# Fitting a minibinder to a basic face of anosmin-1

The surface this binder covers is a set of strands on a fibronectin type-III domain of human anosmin-1. It is crowded with positively charged lysines and arginines, with a few histidines and aromatic rings among them.

Target sequence: APANLRLANSTVNSDGSVTVTIVWDLPEEPDIPVHHYKVFWSWMVSSKSLVPTKKKRRKTTDGFQNSVILEKLQPDCDYVVELQAITYWGQTRLKSAKVSLHFTSTHAT

The starting design is a 79-residue, three-helix minibinder: SNAGPYSAAELAELDAIGNKFNDLIEKEPDQYQELGDEGIEAMDKAEDEAKTAEEARKREDEIIAEYMRKIEEAKRANQ

All the structures and binding effects here come from computation, not measurement.

Binder helix 1 follows target Arg57 to Thr60, while helix 2 runs from target Thr53 toward Lys38, Arg93 and Lys95. Each trial edits the best binder so far, called the template, and is compared with it.

## Trial 1: Asn19Glu + Glu41Asp

Binding-wise, the Asn19Glu + Glu41Asp variant is predicted to be essentially unchanged. Both helical positions go from grazing a target lysine to forming a salt bridge, Glu19 with Lys59 and Asp41 with Lys56. Meanwhile, binder Leu11 loses its packing against target Thr60. Exposed charge pairs compete with water, which may explain the lack of gain. The starting design remains the template.

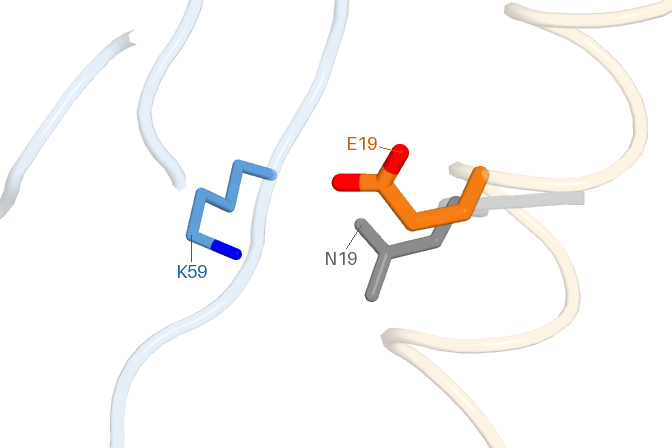
Asn19Glu beside target Lys59, with the old side chain gray, the new one orange and target residues blue, as in every close-up. These views use one predicted model apiece and draw its polar contacts as dashes; the text follows the consensus of the predictions, so the two can differ.

## Trial 2: Asn22Ala + Gln33Asp

Asn22Ala + Gln33Asp renders the binder less potent in the prediction. Ala22 still touches target Arg57, but cannot make the asparagine's hydrogen bond to the backbone of Arg58. On helix 2, Asp33 trades a hydrogen bond to target Arg57 for one to Thr53 and a salt bridge with Lys55. These new pairings apparently fall short, though neither edit can be blamed alone.

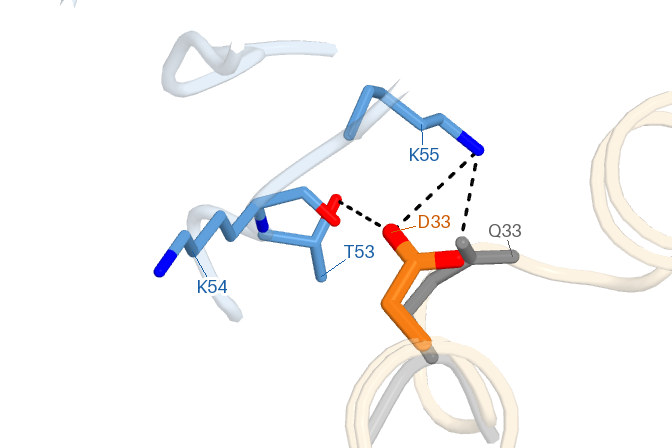
Gln33Asp near target Thr53, Lys54 and Lys55, with the old binder laid onto the new pose.

## Trial 3: Asp15Asn + Leu24Glu + Gln33Asp

With Asp15Asn + Leu24Glu + Gln33Asp applied, predicted binding is reduced. Asn15 keeps the hydrogen bond to the backbone of target Thr60, and position 24 has no steady contact either way. Asp33 retains only its packing against target Lys55. The binder shifts, breaking the links from its Asn22 to target Arg58 and its Asp30 to Lys55.

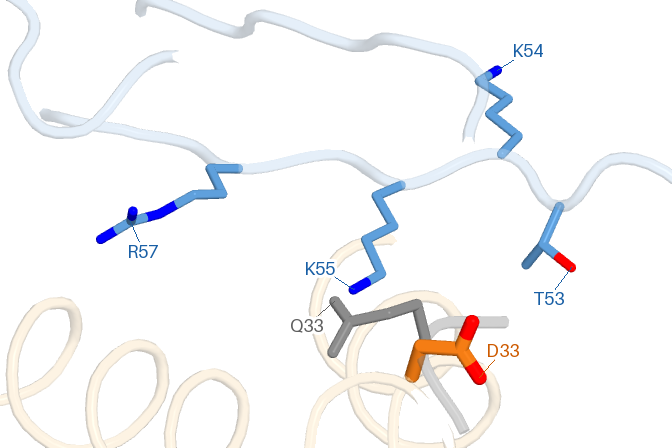
Gln33Asp with target Thr53, Lys54, Lys55 and Arg57.

## Trial 4: Asp15Asn + Glu47Gln

The computed effect of Asp15Asn + Glu47Gln on target engagement is a large drop. No reliable pose emerges. In the template, Glu47 on helix 2 hydrogen-bonds to target His36 and forms salt bridges with Lys38, Arg58 and Arg93. Glutamine has a similar shape but no charge, so leaving that basic cluster without its partner is a plausible cause, although position 15 is neutralized too.

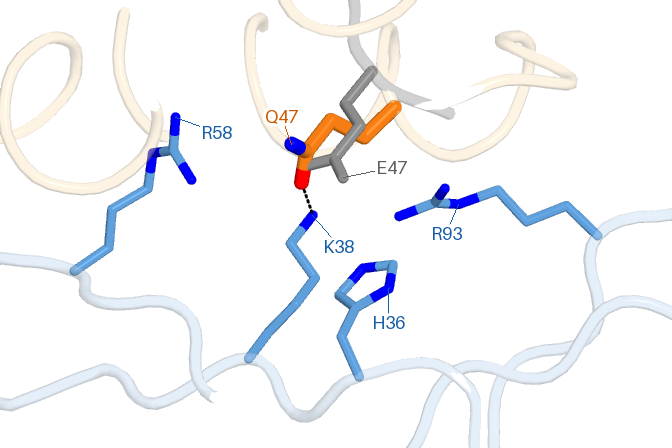
Glu47Gln among target His36, Lys38, Arg58 and Arg93.

## Trial 5: Glu34Arg + Asp48Leu

In silico, the affinity of Glu34Arg + Asp48Leu declines relative to the template. The binder's placement becomes uncertain. Glu34 only skims target Thr53, but Asp48 pairs with Lys38, Arg93 and Lys95, which leucine cannot do. Both edits make helix 2 less negative, probably a poor match for this positive surface.

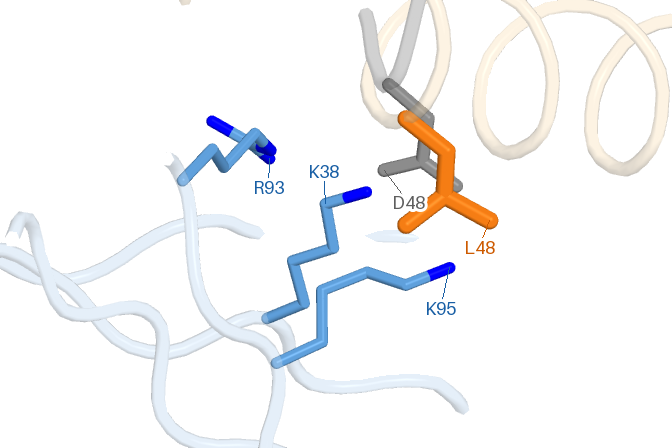
Asp48Leu near target Lys38, Arg93 and Lys95, with the variant laid onto the earlier design's pose.

## Trial 6: Asn19Asp + Glu26Pro

For binding, the Asn19Asp + Glu26Pro variant is predicted to be impaired. There is no dependable pose to inspect. Both original residues make only glancing contacts, Asn19 with target Lys59 and Glu26 with Arg57 and Lys72. Proline lacks the backbone hydrogen a helix relies on, so it may distort the end of helix 1.

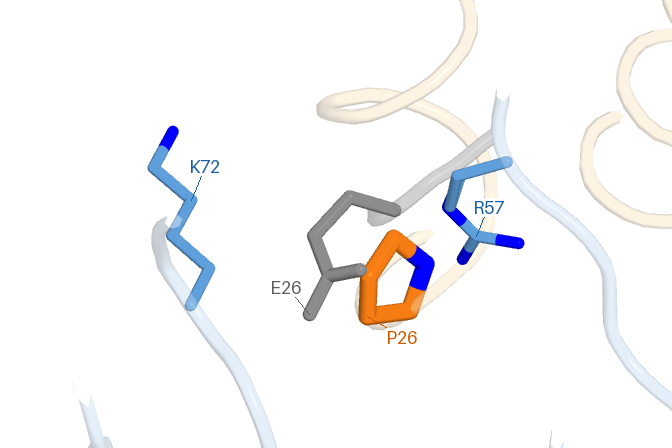
Glu26Pro with target Arg57 and Lys72.

## Trial 7: Pro5Phe + Asp30Leu + Glu47Thr

Pro5Phe + Asp30Leu + Glu47Thr lowers the binder's expected potency. The complex cannot be modelled with confidence. The edits replace a loop proline resting on target Tyr88, a loop aspartate paired with Lys55, and the glutamate in the basic cluster. Losing two acids may well matter, but the three effects cannot be separated.

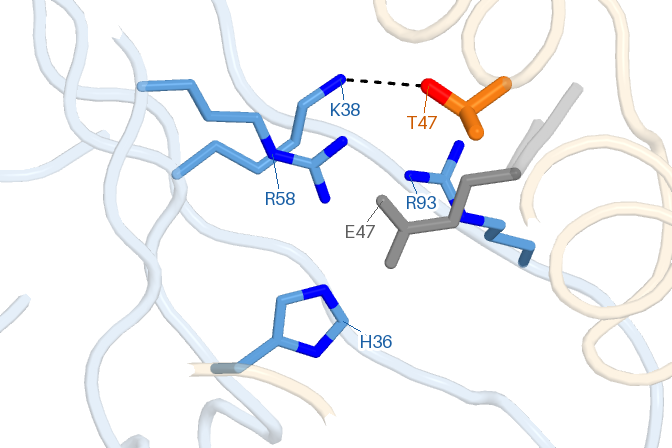
Glu47Thr facing target His36, Lys38, Arg58 and Arg93.

## Trial 8: Leu14Asn + Asp30Asn

With Leu14Asn + Asp30Asn in place, modelled binding weakens. On helix 1, Asn14 settles against target Thr60, where leucine only brushed Arg58. Neutral Asn30 loses the salt bridge to target Lys55. The pose moves, and binder Pro5, Tyr6 and Leu11 give up contacts with target Tyr88, His35 and His36, respectively. New salt bridges from binder Asp44 do not seem to compensate.

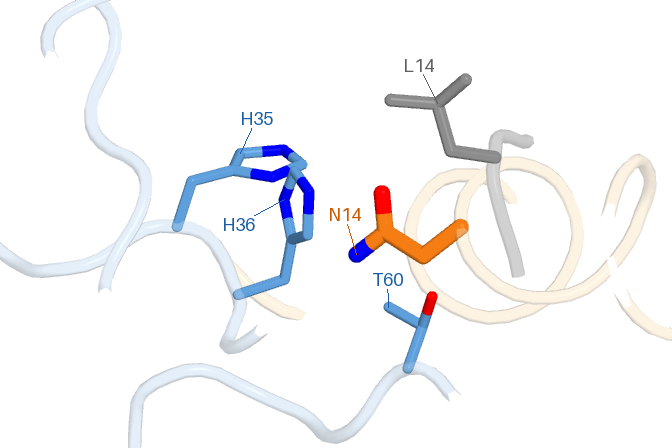
Leu14Asn near target His35, His36 and Thr60, with the old binder laid onto the new pose.

## Trial 9: Glu26Gln + Gln33Trp

Predicted target engagement falls with Glu26Gln + Gln33Trp. No convincing pose is found. Gln26 removes a charge near target Arg57 and Lys72, while Trp33 puts a large ring where glutamine fits against Thr53 and Lys55. Crowding at position 33 is one possible explanation.

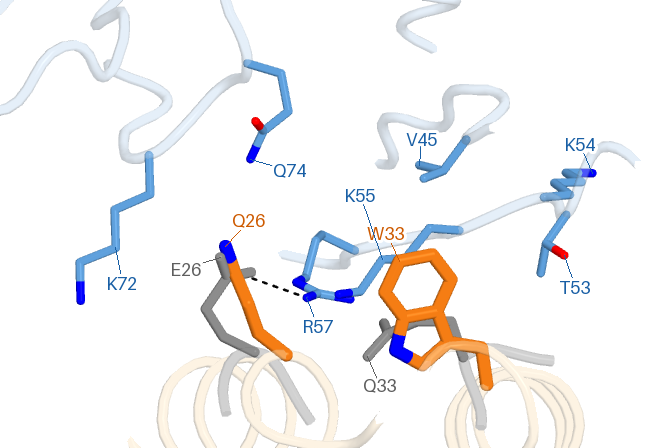
Gln33Trp and Glu26Gln with target Val45, Thr53, Lys54, Lys55, Arg57, Lys72 and Gln74.

## Trial 10: Glu26Phe + Asp37Glu + Glu47Tyr

The computed affinity of Glu26Phe + Asp37Glu + Glu47Tyr is below the template's. Phe26 finds new packing against target Val45 and Lys55, and the longer Glu37 moves from Lys56 to Lys54. Tyr47 still hydrogen-bonds to target His36 and touches Lys38, but the glutamate's salt bridges are gone. Binder Asn22 also loses its bond to the target backbone. Aromatic packing seems an inadequate substitute for these polar links.

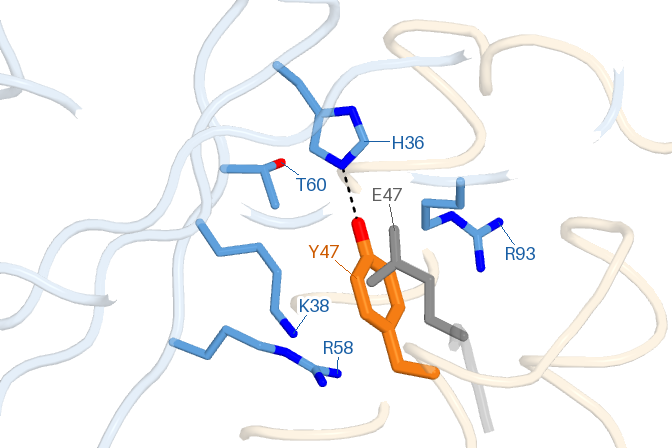
Glu47Tyr among target His36, Lys38, Arg58, Thr60 and Arg93.

## Trial 11: Asp23Asn + Asp37Pro

In binding terms, Asp23Asn + Asp37Pro is predicted to be a step down. The pose is too uncertain to read. Asn23 removes a charge near target Lys72, and Pro37 replaces an aspartate lying against Lys56. A proline within helix 2 could also kink it, displacing the acids farther along.

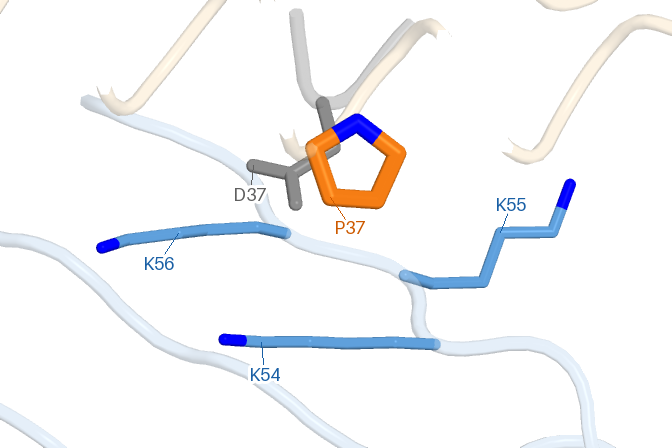
Asp37Pro beside target Lys54, Lys55 and Lys56.

## Trial 12: Gly18Asn + Asn19Glu + Gln33Val

Gly18Asn + Asn19Glu + Gln33Val makes the binder more potent in the model. On helix 1, Asn18 hydrogen-bonds to target Arg58, which glycine hardly reached, and Glu19 forms a salt bridge with Lys59. Val33 drops the hydrogen bond to target Arg57 but keeps the packing against Thr53 and Lys55. Binder Asp37 and Asp44 gain links to target Lys56 and Arg58, respectively.

Asn19Glu brought no net gain in trial 1, so the other edits or the combination may be responsible. All three enter the template.

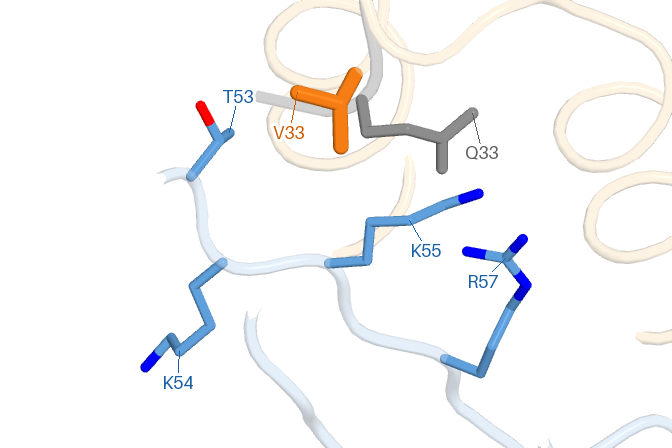
Gln33Val with target Thr53, Lys54, Lys55 and Arg57.

## Trial 13: Ala3Gln + Thr52Ser

With Ala3Gln + Thr52Ser applied, binding is expected to decrease. Both sit in loops: position 3 brushes target His35 before and after, and position 52 makes no lasting contact. Binder Glu47, however, loses its packing on target His36 and its salt bridge to Arg93. The edited residues' own contacts do not explain why.

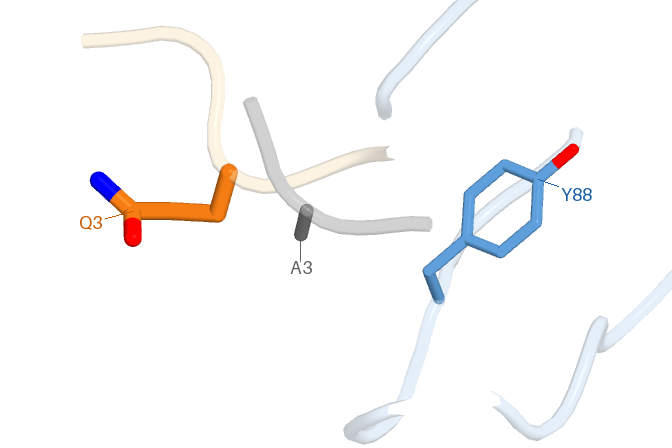
Ala3Gln near target Tyr88.

## Trial 14: Ala3Gln + Glu60Phe

The predicted effect of Ala3Gln + Glu60Phe on target engagement is an improvement. Gln3 lightly touches target His35 and Tyr88, as alanine did, and now Gly90 too. On helix 3, Glu60 has no steady contact in the template, and Phe60 only grazes target Arg58. Binder Val33 picks up packing against target Val45. These small changes offer no clear explanation, but both edits are carried forward.

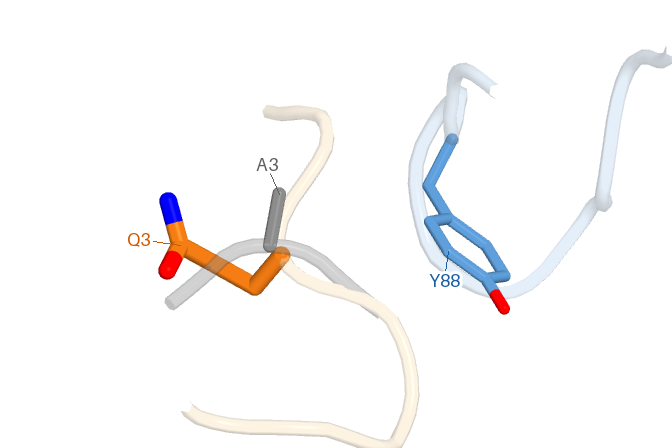
Ala3Gln alongside target Tyr88.

## Trial 15: Gln3Ser + Pro5Gly + Tyr6Phe

In silico, Gln3Ser + Pro5Gly + Tyr6Phe binds less well than the template. Ser3 stays peripheral, and Phe6 preserves the backbone hydrogen bond to target His35. Gly5 loses the proline's packing on target Tyr88, and binder Glu47 no longer packs against His36. Replacing a rigid ring with flexible glycine may loosen the N-terminal loop.

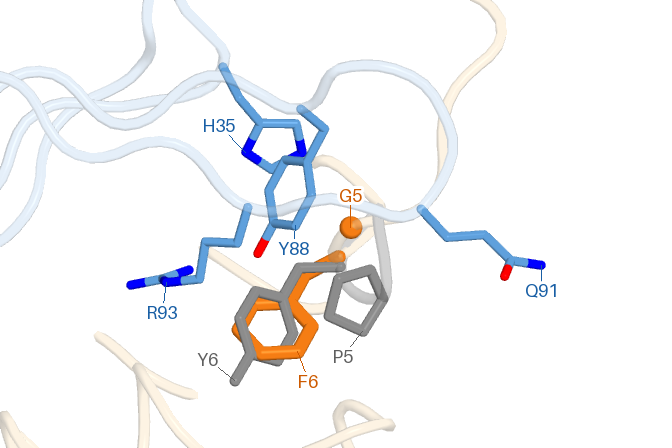
Tyr6Phe and Pro5Gly with target His35, Tyr88, Gln91 and Arg93.

## Trial 16: Asn2Leu + Asp23Lys + Glu47Lys

Predicted binding of the Asn2Leu + Asp23Lys + Glu47Lys variant is severely impaired. No trustworthy pose remains. Asn2 is a marginal contact, but in the current template Asp23 pairs with target Lys72, and Glu47 with Arg58 and Arg93. Reversing both charges probably turns attraction into repulsion.

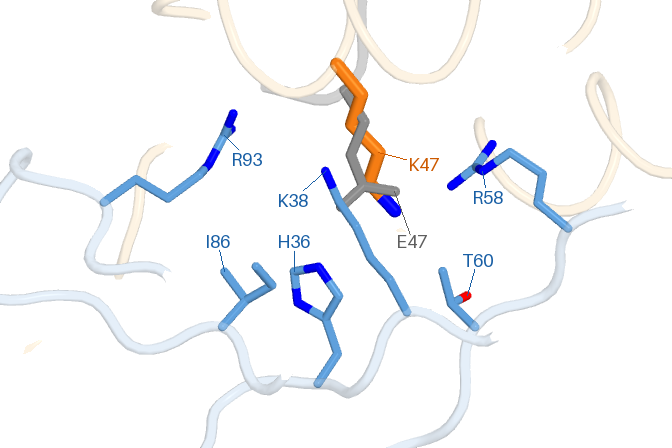
Glu47Lys with target His36, Lys38, Arg58, Thr60, Ile86 and Arg93.

## Trial 17: Asp15Asn + Glu26Gly

Asp15Asn + Glu26Gly raises the binder's predicted potency. Asn15 keeps both hydrogen bonds to target Thr60 and adds packing against it, suggesting that this neutral partner needs no charge opposite it. Gly26 gives up the salt bridge that Glu26 has by now formed with target Arg57, and binder Val33 leaves Val45. The contacts do not fully account for the gain.

Both edits join the template. The result also hints that Asp15Asn's companion edits drove the losses in trials 3 and 4.

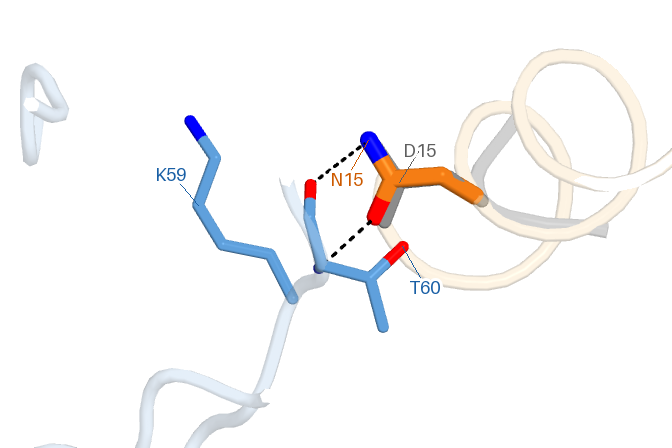
Asp15Asn beside target Lys59 and Thr60.

## Trial 18: Glu19Lys + Asn22Ile + Phe60Leu

With Glu19Lys + Asn22Ile + Phe60Leu applied, computed binding is greatly reduced. The binder has no well-defined pose. Lys19 replaces the acid paired with target Lys59 with a like charge, and Ile22 cannot hydrogen-bond to the backbone of Arg58. Those changes seem likelier causes than Leu60, which replaces a ring with little target contact.

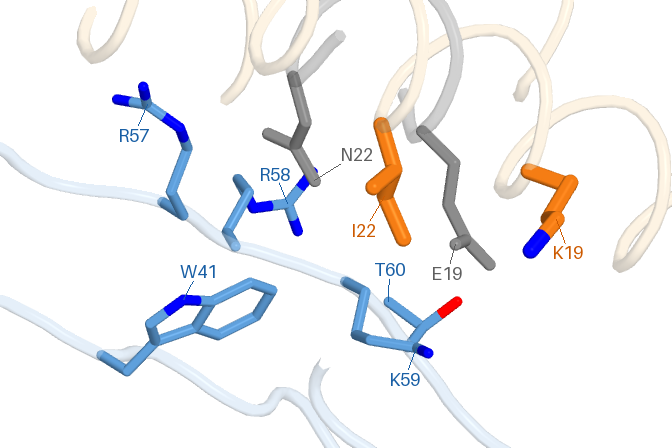
Asn22Ile and Glu19Lys near target Trp41 and Arg57 to Thr60, with the variant laid onto the earlier design's pose.

## What this target wants

The best design is the template from trial 17, carrying Ala3Gln + Asp15Asn + Gly18Asn + Asn19Glu + Glu26Gly + Gln33Val + Glu60Phe. It is predicted to bind far better than the start, with a confidently modelled interface.

Final sequence: SNQGPYSAAELAELNAINEKFNDLIGKEPDQYVELGDEGIEAMDKAEDEAKTAEEARKRFDEIIAEYMRKIEEAKRANQ

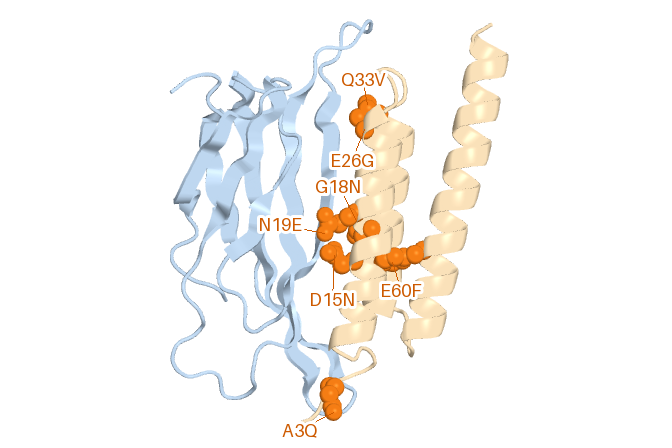
The final complex, with the target pale blue, the binder pale orange and side chains that differ from the start shown as orange spheres.

The predictions favor acids at binder positions 44, 47 and 48, facing the cluster of target Lys38, Arg58, Arg93 and Lys95. Every variant that replaces Glu47 fares worse, though each carries other edits too. Around this cluster, binder Glu19, Asp23, Asp30 and Glu41 pair with target Lys59, Lys72, Lys55 and Lys56, respectively.

Along helix 1, the favored design uses neutral hydrogen bonders: Asn15 for target Thr60, and Asn18 and Asn22 for the exposed backbone of Arg58. Compact nonpolar residues supply packing, with binder Pro5 on target Tyr88, Val33 on Thr53 and Lys55, and Ile40 along Lys56 to Arg58.

The predictions argue against positive charges facing this surface, prolines within the binding helices, and aspartate or tryptophan at position 33. Extra salt bridges alone promise little: acids appear most useful where several basic side chains converge.